# Redesigning a minibinder for a Methanocella DUF2007 domain-containing protein

Target sequence: MEVVYFYEEKDKKSVDKLLEEEFFKRLGPSAREAALMGTARKSGYYLYVKAEDPEKMKEALRRIEESKLPLAKLSGDEERQVLDYVHKEEEEAASGMGAIFG

Starting binder: GPSPEESVEIIKEIIYEPIKLIVQVRMALEGNGGKVDKVLLRSIKDKTKTAKYKIENKIEELQ

Folding the sequences together gives this model.
């Protein structure tokens, strides 16, 4: 399962603090500068959350909601653009692994 | 201890994270028009931290 949030520059420190909690460190969600990803956003951040275990995803969503931080859960075209970008990173990393380990 | 074959697979899982980080940095540089500025460097810092946590999680799984 994968979800994407958007949040603004002013909230970066608070979101970074949330991501330092043990649950999130073990889950490993990644923050991304939106301006670098080729979407329409010129500032702010995407938070990409991936969990194989549905119960871990449910807990991540609950903790994010309870934080009261202004993270906007994405859908539609913007969500798809971010997911495509992240999946390209993963595809290229897998290709690099094959080049190194044969 | 793990067998030689298991050891190789563990190392591959750990090495995936630096390789992914290298790809992420290249893609971010392209997205920044080839420019090295505070936005790009902050992005690299954030991605490096995520990679570090993922490696630490894998190490903890070994025992």
């Amino acid at each position: 399962m994968e979800v994407v949030y958007f949040y603004e520059e002013k909230d970066k420190k608070s979101v970074d603090k949330l991501l330092e909690e043990e649950f999130f460190k073990r889950l490993g969600p990644s923050a991304r500068e939106a301006a670098l990803m080729g979407t329409a956003r010129k500032s702010g951040y995407y938070l990409y959350v991936k969990a194989e275990d549905p119960e871990k995803m449910k807990e991540a969503l609950r903790r994010i909601e309870e934080s009261k931080l202004p993270l906007a859960k994405l859908s539609g075209d913007e969500e798809r653009q971010v997911l495509d970008y992240v999946h390209k990173e993963e595809e290229e990393a897998a290709s690099g692994m094959g080049a190194i380990f044969g | 201890g793990p067998s030689p074959e298991e050891s190789v697979e563990i190392i591959k899982e750990i090495i995936y994270e630096p390789i992914k980080l290298i790809v992420q940095v290249r893609m971010a540089l392209e997205g920044n028009g080839g420019k090295v500025d505070k936005v790009l460097l902050r992005s690299i810092k954030d991605k490096t931290k995520t990679a570090k946590y993922k490696i630490e999680n894998k190490i903890e799984e070994l025992q």

All structures and effects on binding described here came from computational prediction, not laboratory measurement.

## Step 1: R42K

After R42K, the binder likely bound as before. In its second helix, R42 had formed salt bridges with the target's E9 and E33, leaned on K12 and hydrogen-bonded to Y45. Lysine kept only the E9 and Y45 interactions, which apparently sufficed. The starting sequence remained the working design.

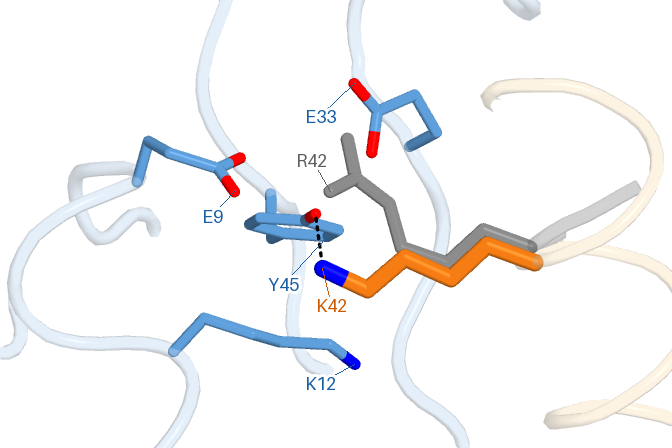
R42K beside target E9, K12, E33 and Y45, with the old side chain in gray, the new one in orange and target residues in blue. Each close-up shows one of several predicted models, with close polar atoms joined by dashes; the discussion ignores those that don't recur across predictions.

## Step 2: K12M and N57D

Predicted affinity after K12M and N57D stood below that of the working design, so both were dropped. Methionine touched target M97 and F101, as lysine had. Aspartate gained a salt bridge with target R26 but lost asparagine's hydrogen bonds to the backbone of target K25 and R26. Its inability to donate such bonds may explain the decline, though neither swap was tried alone.

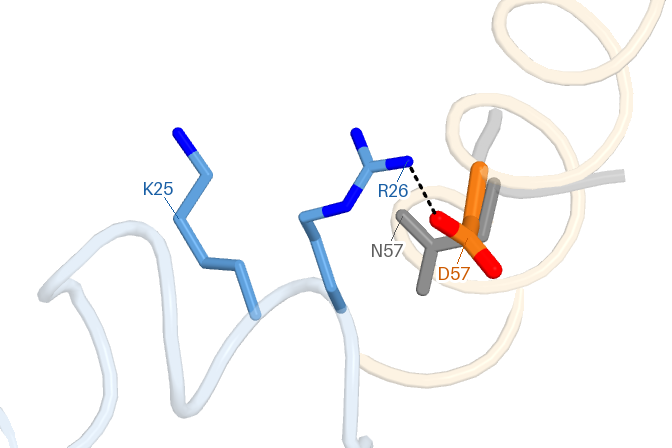
N57D with target K25 and R26.

## Step 3: G31A

Here G31A raised predicted binding. Glycine, in the binder's first helix, had only grazed target A35 and L36, whereas alanine settled against L36. The added methyl group probably supplied hydrophobic contact and may also have steadied the helix. Elsewhere, binder V23 reached target A93, and binder K20 lost its salt bridge to target E90. G31A joined the working design.

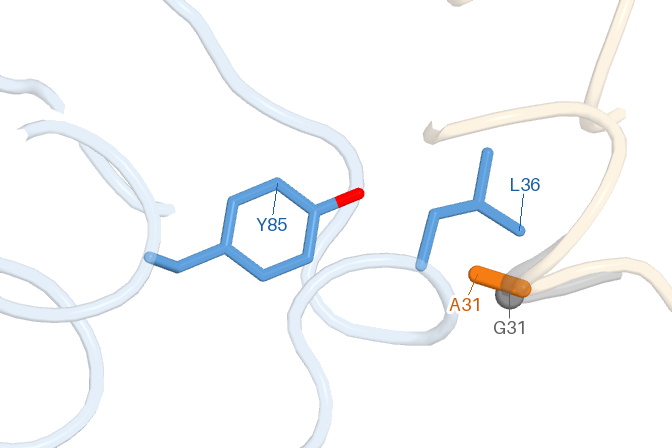
G31A with target L36 and Y85.

## Step 4: K47L

Under K47L, modelled affinity for the target went up. Lysine in the second helix had held a positive charge near the target's equally positive R32. Leucine rested against that arginine instead, plausibly replacing repulsion with nonpolar contact. Binder I19 also picked up contact with target G96. The swap was carried forward.

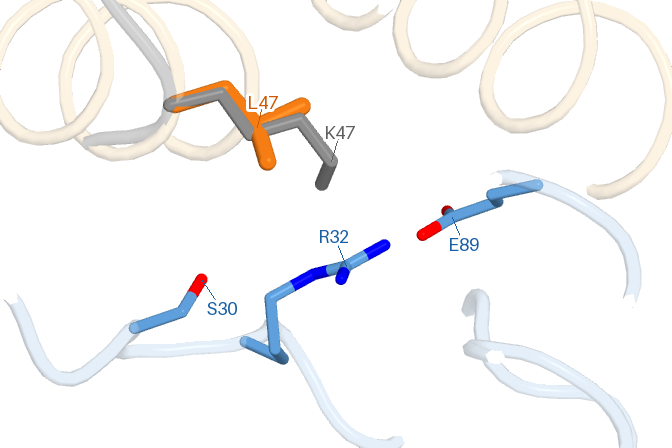
K47L with target S30, R32 and E89.

## Step 5: S43A

After S43A, the binder likely held on about as tightly as before. Serine and alanine both sat against target E33, suggesting that the hydroxyl was dispensable. Farther along the second helix, T50 gained a hydrogen bond to the backbone of target P29 and contact with S30, without evident benefit. The working design kept serine.

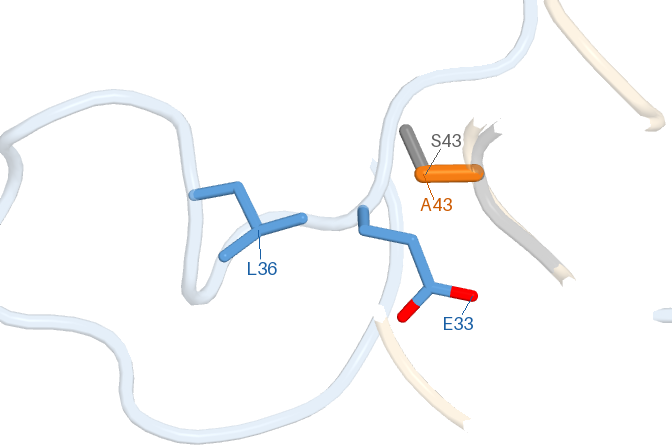
S43A with target E33 and L36.

## Step 6: R42Y and K54V

Computed affinity after R42Y and K54V fell far below that of the working design, and the pair was discarded. Tyrosine merely brushed target E33, giving up arginine's salt bridges to E9 and E33 and its hydrogen bond to Y45. Valine lost lysine's contact with target G28. Binder I19 and Y53 also stopped packing against target G96 and E20, respectively.

Since lysine had been tolerated at position 42, removing the positive charge beside those glutamates was a plausible cause, but K54V could have contributed.

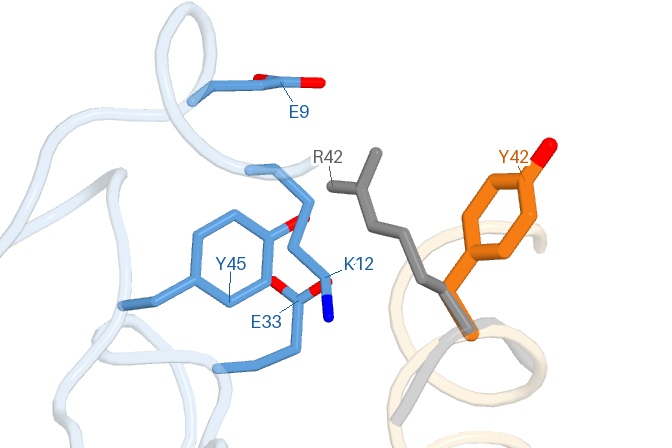
R42Y with target E9, K12, E33 and Y45.

## Step 7: Y16F and M27F

Together, Y16F and M27F kept predicted binding steady. On the first helix, F16 retained tyrosine's contacts with target A93 and M97. F27 covered target Y85, K88 and E89, as methionine had, and added E92. Losses elsewhere may have offset that addition: binder K12 left target M97, I19 left target G96, and Q24 lost its hydrogen bond to target E89. Neither swap was kept.

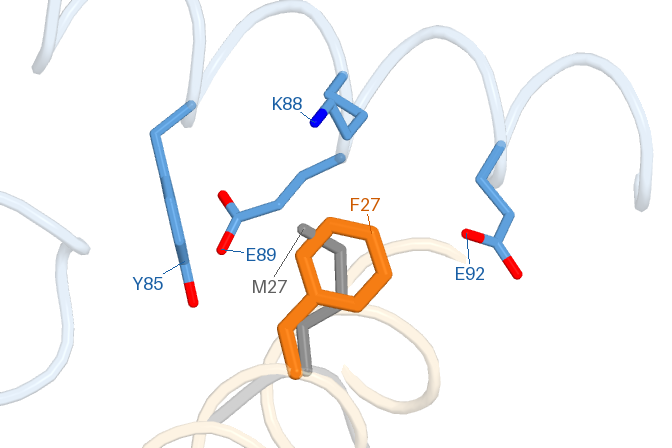
M27F with target Y85, K88, E89 and E92.

## Step 8: S3T

Under S3T, expected affinity held steady. The position lay in a loop near the binder's N-terminus, where neither serine nor threonine made lasting contact with the target. The working design stayed as it was.

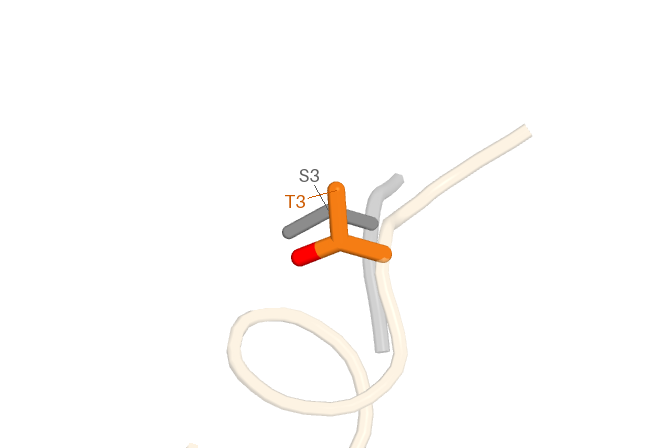
S3T, with no target residue near enough to be drawn.

## Step 9: Y53P

After Y53P, the binder likely bound much as before. Tyrosine had hydrogen-bonded to target E20 and lain against E20 and K25, while proline scarcely reached K25. Binder N57 lost its hydrogen bonds to the target backbone and I19 left target G96, although T50 gained contact with target S30. Proline also tends to disrupt helices, and the contacts did not explain why it was tolerated. It was not adopted.

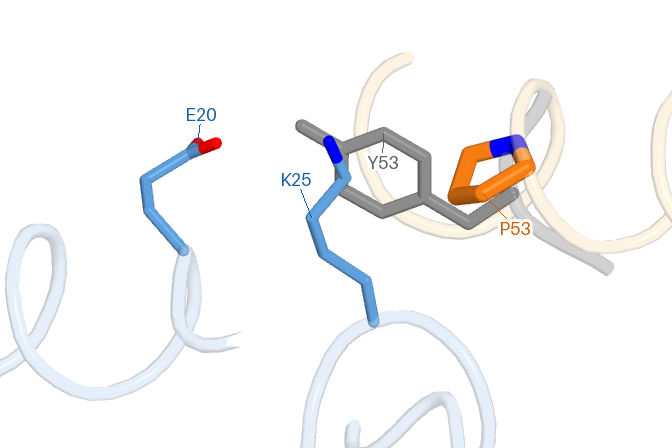
Y53P with target E20 and K25.

## Step 10: I19V and Y53H

Modelled affinity after I19V and Y53H stood level with that of the working design. The shorter valine still met target A93, G96 and M97 but no longer reached I100. Histidine stayed against target K25 and lost E20. Binder I15 gained contact with target M97, perhaps compensating. As in step 9, tyrosine's bond to E20 seemed dispensable. Both swaps were set aside.

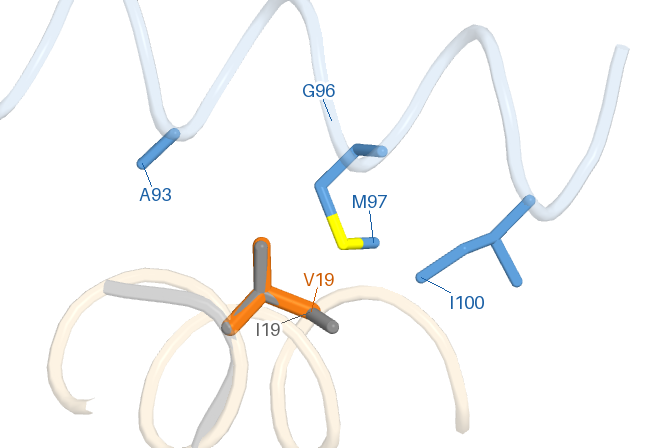
I19V with target A93, G96, M97 and I100.

## Step 11: Y16A and E60L

Here Y16A and E60L left predicted binding about the same. Alanine kept tyrosine's contact with target M97 but lost A93, and binder K12 slipped off M97. Leucine replaced glutamate's salt bridge to target R26 with simple packing. Neither the ring nor the ion pair appeared essential, and the working design was unchanged.

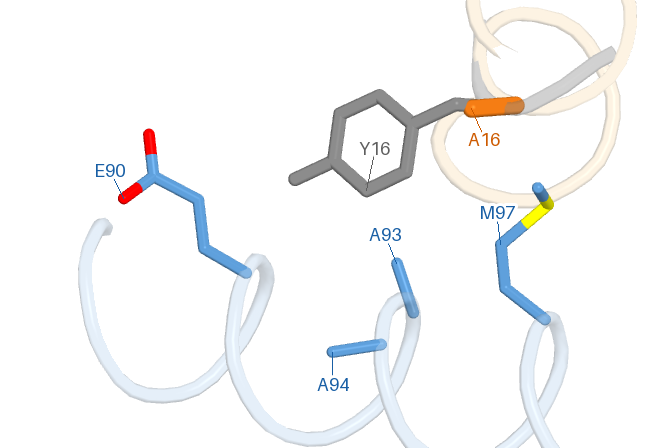
Y16A with target E90, A93, A94 and M97.

## Step 12: P18I and S43A

Under P18I and S43A, computed affinity went up, and both entered the working design. Neither proline nor isoleucine at position 18 had a stable contact with the target. A43 sat against target E33 as serine had, and binder T50 again engaged target P29 and S30. Target M97 gained contact with binder I15 and lost it with binder K12.

S43A alone had made little difference to the same design in step 5, which pointed to P18I, by itself or in combination. Proline lacks the backbone NH that a helix uses for hydrogen bonding, so replacing it may have made the first helix more regular.

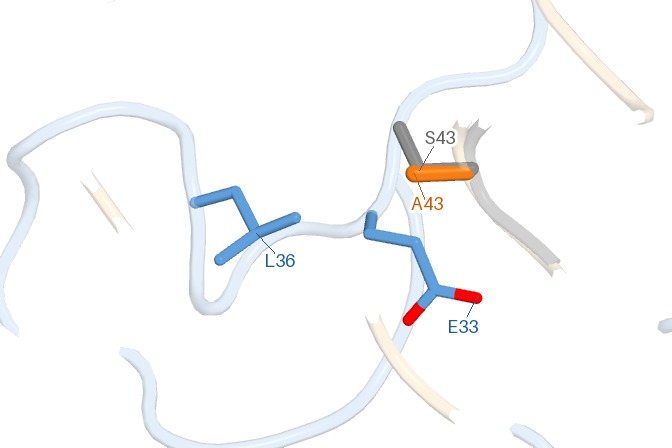
S43A, made here alongside P18I, with target E33 and L36.

## Step 13: R26L and E60R

After R26L and E60R, the binder likely bound as well as before. Binder R26 had formed a salt bridge with target E92, whereas leucine made no persistent contact. At position 60, arginine packed against the target's own R26, turning an attractive pair into neighboring like charges. The contacts did not explain why this cost so little. Neither swap was retained.

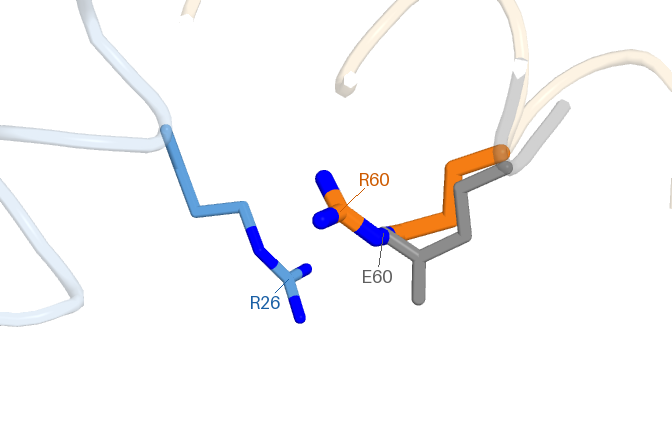
E60R with target R26.

## Step 14: A28T and L47F

Predicted affinity after A28T and L47F came in below that of the working design, so the pair was rejected. Threonine, like alanine, only skimmed target L36 and Y85. Phenylalanine kept leucine's contact with target R32, but binder A43 and T50 stopped packing against target E33 and S30, respectively. The bulky ring may have displaced its neighbors, or threonine may have suited the first helix less well; the two effects could not be separated.

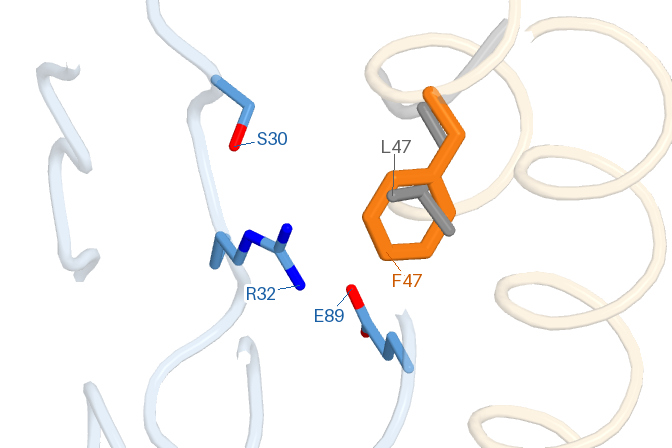
L47F with target S30, R32 and E89.

## Step 15: K20R

Here K20R kept modelled binding steady. Arginine preserved lysine's contact with target A93 and restored the salt bridge to E90 that had disappeared in step 3. Surface ion pairs often gain little over contact with water, which may have been the case here. Lysine stayed.

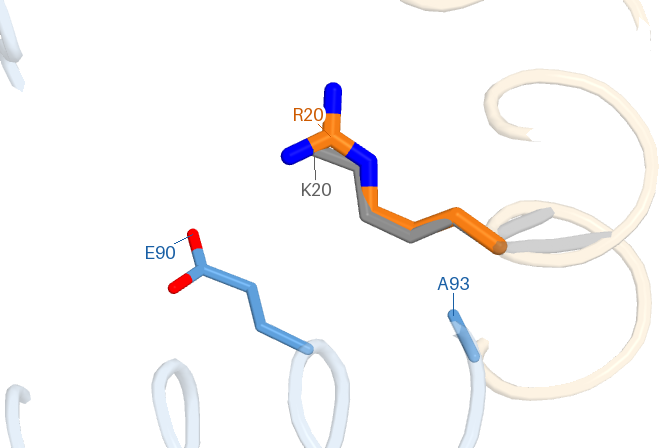
K20R with target E90 and A93.

## Step 16: R26K

Under R26K, expected affinity for the target held level. Lysine formed the same salt bridge with target E92 as the binder's arginine had, consistent with a swap that preserved both charge and a long side chain. It was not carried forward.

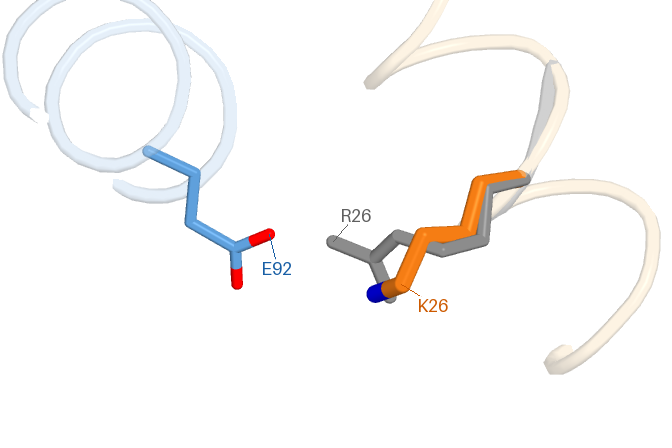
R26K with target E92.

## The final design: P18I, G31A, S43A and K47L

The best design carried these four swaps. It was predicted to bind far better than the starting binder, and its interface was modelled with confidence.

Final binder: GPSPEESVEIIKEIIYEIIKLIVQVRMALEANGGKVDKVLLRAIKDLTKTAKYKIENKIEELQ

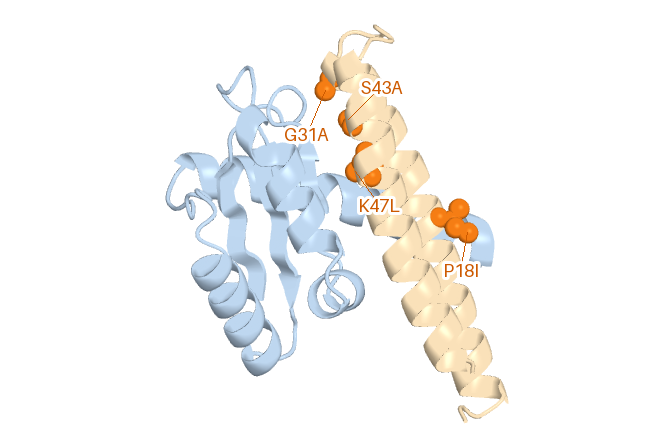
The final complex, with the target in pale blue, the binder in pale orange and the side chains changed from the start as orange spheres.

## What this target wants from a binder

On the binder's first helix, the predictions favored a largely hydrophobic face. I15, Y16, I19, V23 and M27 lay along the target's helical stretch from Y85 to F101, with smaller residues tolerated at 16 and 19. Alanine was preferred to glycine at 31, against target L36, and isoleucine to proline at 18, at least alongside A43.

On the second helix, they favored leucine over lysine at 47, beside target R32, and accepted arginine or lysine at 42, near target E9, E33 and Y45. Binder T50 and N57 supplied hydrogen bonds to the target backbone, while D46 and K49 paired with target K12 and E20, though of these only N57 was varied. Making or breaking salt bridges at binder positions 20, 26 and 60 changed predicted binding little.

The combinations to avoid were K12M with N57D, A28T with L47F and, above all, R42Y with K54V. Because these were tried only as pairs, the cautious reading of the predictions was to keep a positive charge at 42, lysines at 12 and 54, alanine at 28, a medium-sized nonpolar side chain at 47 and asparagine at 57.